The target is a bacterial glyoxalase: MLVTDRILRLYTDKEKFDSTIAFYEIIQGTACEMRFDIAERDIKGAKIGGVIILSGDKEALDPVREIEAIFYVDSLDEFEPWLKENGAEIVHGPHSNAFGKNMMVRNPDGLMVEYFEAKTDN

The starting nanobody, numbered sequentially along its chain, is: ELQLVESGGGLVQAGGSLTVSCAASGFTVSENDMGWSRQAPGKERELVARISPDGSTGYEDTVKGRFTISRDNAKNTLYLQMNSLKPEDTAMYYCARVLIFLREPYYWGQGTQVTVSG

This is the structural model for those sequences.
Amino acid sequence: MLVTDRILRLYTDKEKFDSTIAFYEIIQGTACEMRFDIAERDIKGAKIGGVIILSGDKEALDPVREIEAIFYVDSLDEFEPWLKENGAEIVHGPHSNAFGKNMMVRNPDGLMVEYFEAKTDN
Amino acid sequence: ELQLVESGGGLVQAGGSLTVSCAASGFTVSENDMGWSRQAPGKERELVARISPDGSTGYEDTVKGRFTISRDNAKNTLYLQMNSLKPEDTAMYYCARVLIFLREPYYWGQGTQVTVSG
């Protein structure tokens, strides 16, 4: 069982998007790696180091707002039983697709985490 | 101006093969995470294949072993070779730029229809 990376998921109103990006660029000392637009969901976003900012109206954000962090893992199948026995709650999943395997978990302290194993089929 | 134009769809019998293509402009295919999504009638779009800049790939379980994603950097073009086609593979196929860290595809262009009969 290994957590290979950790990403924070943050949410902001449309009007604060640019200023929030600038804040995390300054405090982390690094430039924004990319900005993206998920037009079908009316969400804009940015990745700045280990921070992802999602921006939109309340309606757009509410379906995804519960996720506070993403933990990349080496084997989701090893994490699932251990998390259940150690006070975490599997809220959704596990699910598998072309991206990989994921599940949404409430950790014992209440942190809402997506546990994600990226797929590599080559 | 960013553009993705899918082509090569058509009617094919079960067990047959088909390759669909996606010509990209306004960005470099080999520098981006790219993928193919499909949408069957009455169903949500699903990513069936992806390829990353380093060449790593991922496939949806029901197409693994039958579908192959590839790219031609000189033509800035993405491909999906589909073998052993089944009626369940009938869908509109969309080329997309994908965001692995959000598991979200972008949909560009109109898609290309693949219909598997028999």
């Amino acid at each position: 069982m290994l957590v290979t990376d950790r990403i924070l998921r943050l949410y902001t109103d449309k009007e604060k998007f640019d200023s929030t990006i600038a804040f995390y660029e300054i405090i982390q000392g690094t430039a924004c790696e990319m900005r993206f637009d998920i037009a079908e969901r009316d969400i804009k976003g940015a990745k700045i180091g280990g921070v992802i900012i999602l921006s939109g109206d309340k309606e757009a954000l509410d379906p995804v707002r519960e996720i506070e962090a993403i933990f990349y893992v080496d084997s989701l199948d090893e994490f699932e039983p251990w998390l259940k026995e150690n006070g975490a709650e599997i809220v959704h999943g596990p699910h598998s697709n072309a991206f990989g395997k994921n599940m949404m978990v409430r950790n014992p302290d209440g942190l809402m985490v997506e546990y994600f194993e990226a797929k590599t089929d080559n | 101006e960013l553009q993705l134009v899918e082509s090569g769809g058509g009617l094919v019998q079960a067990g047959g093969s088909l390759t669909v293509s996606c010509a990209a402009s306004g960005f470099t295919v080999s520098e981006n995470d790219m993928g193919w999504s499909r949408q069957a009638p009455g169903k949500e779009r699903e990513l069936v294949a992806r390829i990353s800049p380093d060449g790593s790939t991922g496939y949806e379980d029901t197409v693994k072993g039958r579908f192959t994603i590839s790219r031609d950097n000189a033509k800035n073009t993405l491909y999906l070779q589909m073998n052993s086609l089944k009626p369940e593979d009938t869908a509109m196929y969309y080329c997309a730029r994908v965001l692995i860290f959000l598991r979200e595809p972008y949909y560009w262009g109109q898609g290309t229809q693949v219909t598997v009969s028999g």

All structures and effects on binding are a prediction model's presumably reasonable guesses, not measurements.

The first design makes L102W+R103G+Y106K in the binder's CDR3. L102 touches target R9, F36 and I52; R103 lies against target F99, N102 and F116 and pairs with E114; Y106 meets target F36 and D37. The result is expected to be a much weaker binder than the start, which remains the reference, the best design so far. No reliable pose emerges, and the three effects cannot be separated.

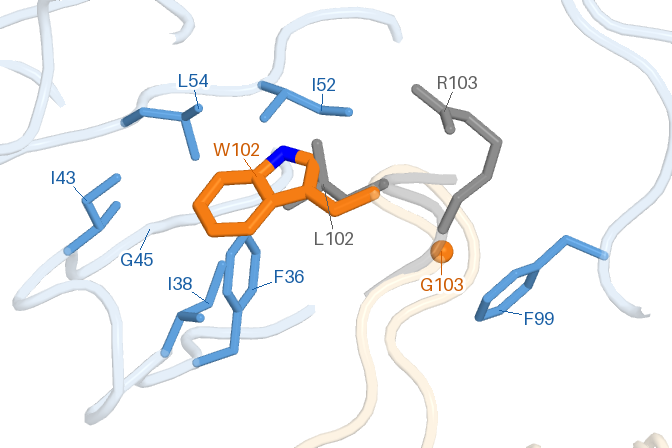
L102W+R103G overlaid on the earlier pose, with old side chains gray, new ones orange and target residues, including F36, I52 and F99, blue. Only one of the repeated predictions is pictured each time, with dashes for its possible hydrogen bonds; the text counts only contacts that most of the models share.

Design 2 makes L99N in CDR3, where leucine rests on target M34 and F36. The mutation is expected to enhance affinity, and this design becomes the reference. Asparagine keeps only F36, while binder L47 gains a backbone hydrogen bond to target A98 and binder R50 settles against target A98 and F99. Some packing on target R9 and R41 disappears. The smaller, polar residue may let the binder seat differently.

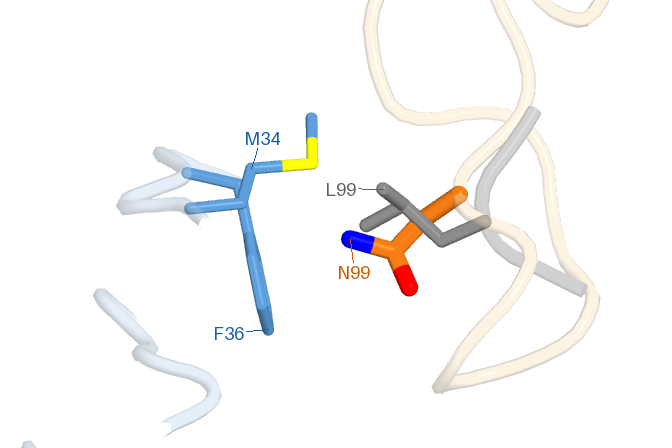
L99N beside target M34 and F36.

Design 3 adds R50F+F101I. In CDR2, R50 touches target A98 and F99 and hydrogen-bonds to the backbone of A98 and K119; in CDR3, F101 touches target M34, K47 and I52. This is expected to be a much stronger binder, and both mutations enter the reference. F50 keeps the packing without the hydrogen bonds, and I101 adds target F36, perhaps because a compact, branched side chain fits better. Binder E60 gains a hydrogen bond to target S96, and binder R97 a salt bridge to target E40. This comparison alone credits neither mutation.

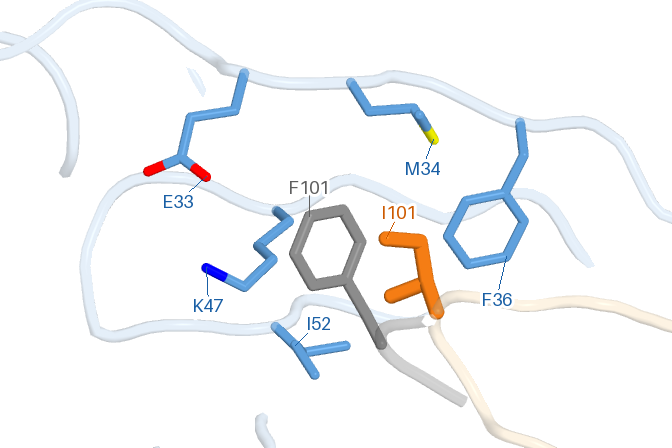
F101I among target M34, F36, K47 and I52.

In design 4, R103F replaces the arginine that lies on target F99 and F116 and pairs with E114. The change is expected to reduce affinity sharply. The binder has no dependable placement, suggesting that an aromatic ring cannot make up for the salt bridge.

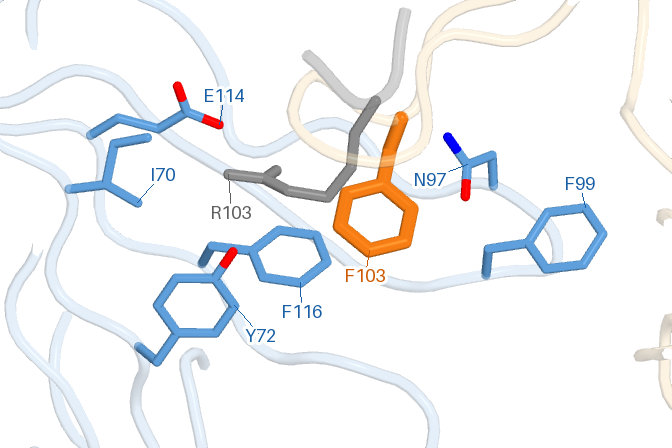
R103F near target F99, E114 and F116.

Design 5, F50Y+R103P, changes the same arginine along with the ring that touches target A98 and F99. It is expected to be a far weaker binder. Its pose is uncertain; proline removes the charge and may distort CDR3, though the tyrosine's share is unknown.

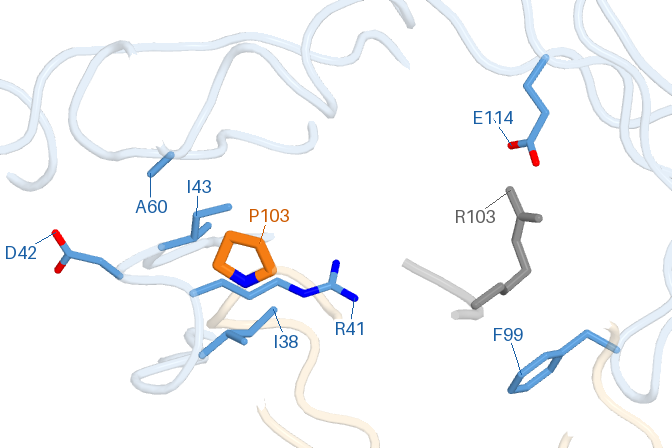
R103P overlaid on the earlier pose, with target R41, F99 and E114.

Design 6 makes the reversion I101F, where isoleucine contacts target M34, F36, K47 and I52. This is expected to reduce affinity greatly. Phenylalanine retains M34 and F36 but loses K47 and I52. With the position now isolated, the likely explanation is shape: both residues are hydrophobic, but the broad ring fits this patch less well.

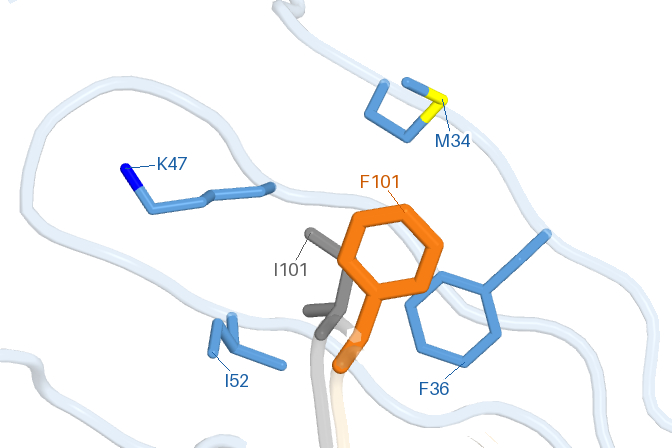
I101F among target M34, F36, K47 and I52.

Design 7 makes Y106W. The tyrosine lies along target I38, E40 and R41, with a backbone hydrogen bond to R41. The variant is expected to be a weaker binder. Tryptophan still touches E40 and R41 but gives up I38 and that bond. Despite some new packing elsewhere, hydrogen bonds to target S96 and K119 also vanish, so the larger ring may shift the binder.

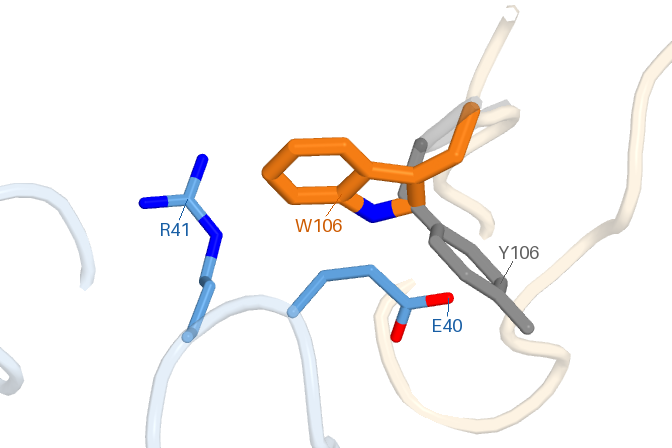
Y106W by target E40 and R41, with the old binder overlaid on the new pose.

Design 8 combines Y59R+L102V+R103G. Y59 in CDR2 makes a backbone hydrogen bond to target K119, L102 touches target F36 and L54, and R103 contacts target F99, E114 and F116. Together the mutations are expected to reduce affinity severely. No clear pose is found; losing the arginine is a plausible but unisolated cause.

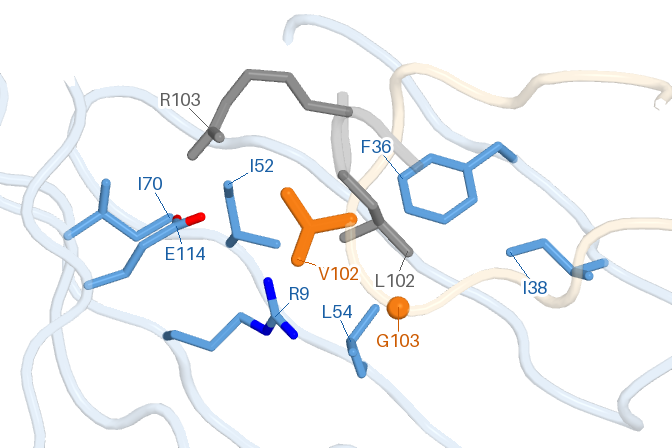
L102V+R103G overlaid on the earlier pose, with target F36, L54 and E114.

Design 9 changes only the leucine on target F36 and L54, through L102N. It is expected to be a much weaker binder. The model cannot place it reliably. Asparagine is close to leucine in size, so the likely problem is a polar amide against hydrophobic neighbours.

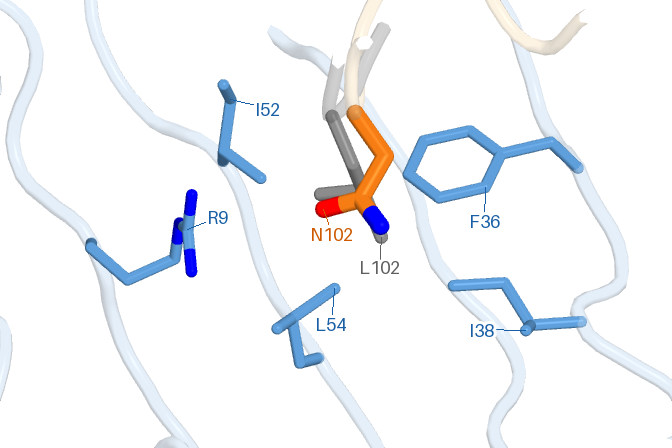
L102N near target F36, I52 and L54.

Design 10 makes R97Y+I100H in CDR3, where R97 pairs with target E40 and I100 touches target F99. The pair is expected to reduce affinity greatly. Y97 makes no lasting contact, H100 meets target M34 instead, and binder Y107 and E60 lose target E40 and S96, respectively. The missing salt bridge may matter, but neither mutation is tested alone.

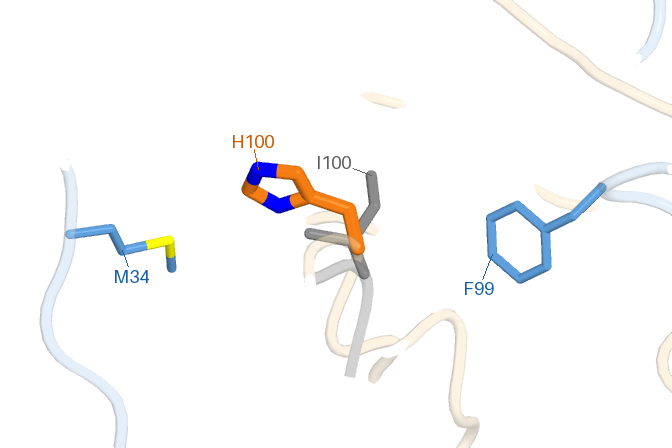
I100H with target M34 and F99.

Design 11, F50Y+N99F+R103P, repeats design 5 and also replaces the asparagine, which now touches target F36 and I38. This is expected to be a far weaker binder than the reference. The pose is unresolved, so a ring at binder position 99 apparently offers no rescue.

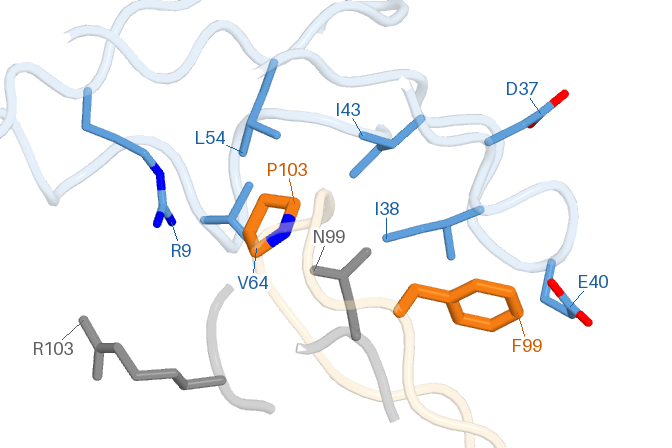
N99F+R103P overlaid on the earlier pose, with target I38, E40 and L54.

Design 12 makes R103P alone, at the contact with target F99, E114 and F116. It is expected to reduce affinity sharply. No trustworthy pose remains, plausibly because the salt bridge is gone. This mutation could by itself account for designs 5 and 11.

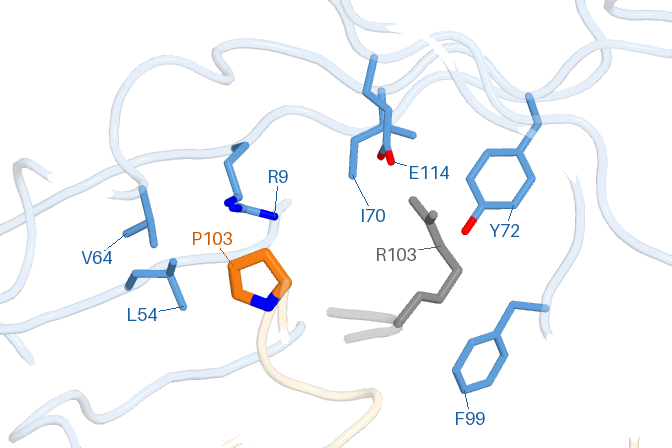
R103P overlaid on the earlier pose, with target Y72, F99 and E114.

Design 13 makes N99F+I100K+I101F. N99 touches target F36 and I38, I100 touches target F99, and I101 occupies the patch around target I52. The variant is expected to be a much weaker binder. Its contacts cannot be assigned, and because I101F is unfavourable alone, little follows about the other two mutations.

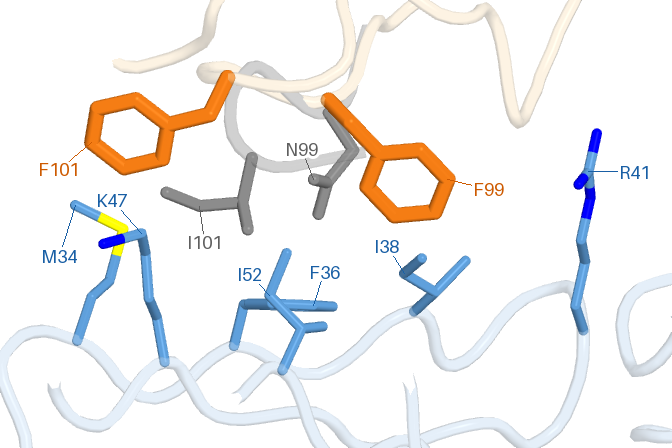
N99F+I101F overlaid on the earlier pose, with target F36, I38 and I52.

In design 14, N99D alters the asparagine beside target F36 and I38. The mutation is expected to reduce affinity greatly. No convincing pose results. Aspartate has almost the same shape, which suggests that negative charge is poorly tolerated against this nonpolar surface.

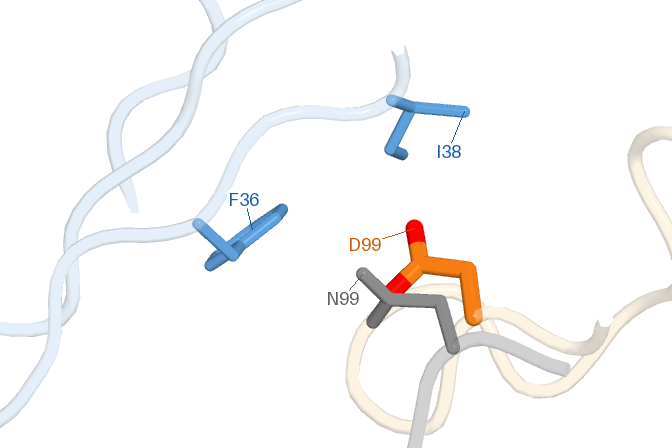
N99D beside target F36 and I38.

Design 15, G58W+R103F, changes a CDR2 glycine that just grazes target A98 and the arginine paired with target E114. It is expected to be a far weaker binder. The placement is unreliable, as with R103F alone, so the tryptophan's effect is unknown.

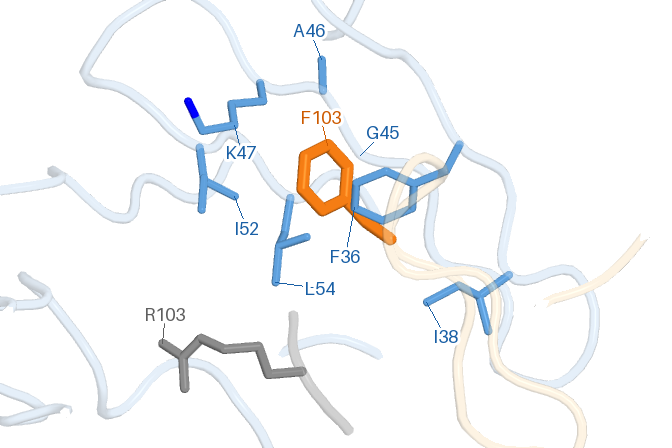
R103F overlaid on the earlier pose, with target F36, I52 and L54.

Design 16 makes F50Y+N99L+R103P, at the contacts with target A98 and F99, with F36 and I38, and around E114, respectively. The combination is expected to reduce affinity severely. There is no settled pose, and the proline is probably sufficient explanation.

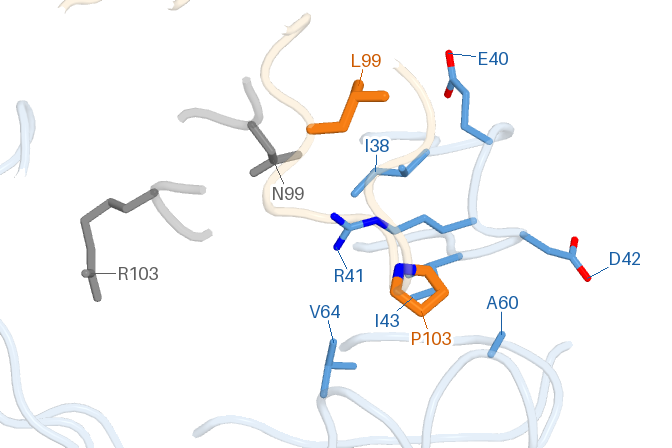
N99L+R103P overlaid on the earlier pose, with target I38, E40 and R41.

Design 17 makes F50R+Y59E+I100K. In the reference, still design 3, F50 touches target A98 and F99, Y59 has its backbone hydrogen bond to target K119, and I100 touches target F99. This is expected to be a stronger binder and becomes the reference. R50 keeps the packing, hydrogen-bonds to the backbone of target A98 and forms a salt bridge with target D121, which binder K64 releases. Binder E59 and T57 hydrogen-bond to target N122, and K100 rests on target M34. The polar network at the target's C-terminus may explain the gain, although no single mutation can be credited.

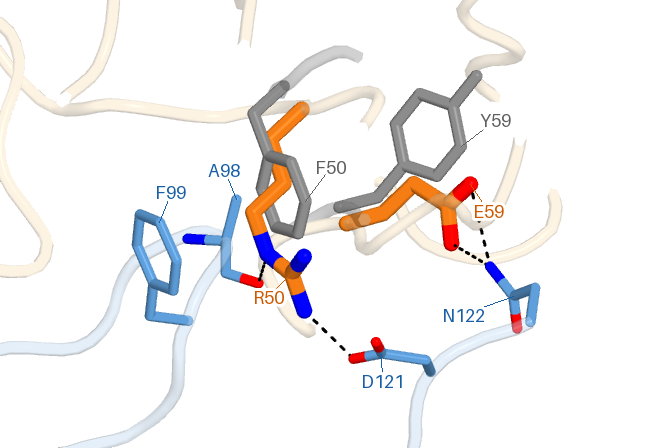
F50R+Y59E with target A98, F99, D121 and N122.

Design 17 is the best overall and is expected to be a much stronger binder than the start. With position 50 back to arginine, it differs by Y59E+L99N+I100K+F101I: ELQLVESGGGLVQAGGSLTVSCAASGFTVSENDMGWSRQAPGKERELVARISPDGSTGEEDTVKGRFTISRDNAKNTLYLQMNSLKPEDTAMYYCARVNKILREPYYWGQGTQVTVSG

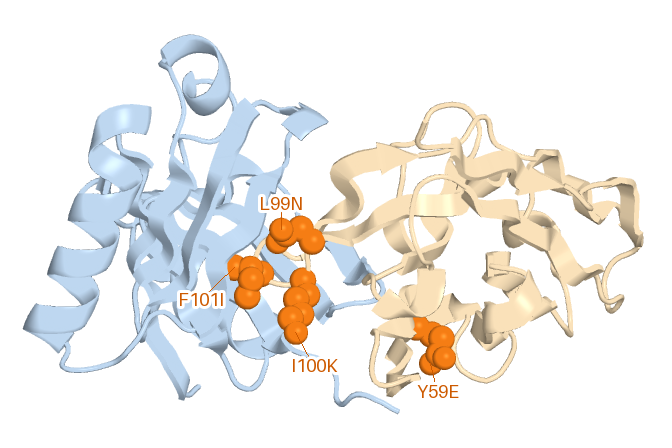
The final complex, with the target pale blue, the binder pale orange and side chains that differ from the start as orange spheres.

The predictions favour a binder whose CDR3 covers the target's hydrophobic strands and pairs with a nearby charge. Single mutations give the clearest support: arginine at 103 for target E114, F99 and F116; compact isoleucine at 101 for target M34, F36, K47 and I52; hydrophobic leucine at 102 for target F36 and L54; neutral asparagine at 99 beside target F36 and I38; and tyrosine at 106 along target I38 and E40. With less direct support, they favour binder L47 and R50 against target A98 and F99, and polar CDR2 residues at 50, 57 and 59 facing target D121 and N122. They disfavour losing the arginine at 103, a phenylalanine at 101, a polar amide at 102, a negative charge at 99 and, less severely, tryptophan at 106.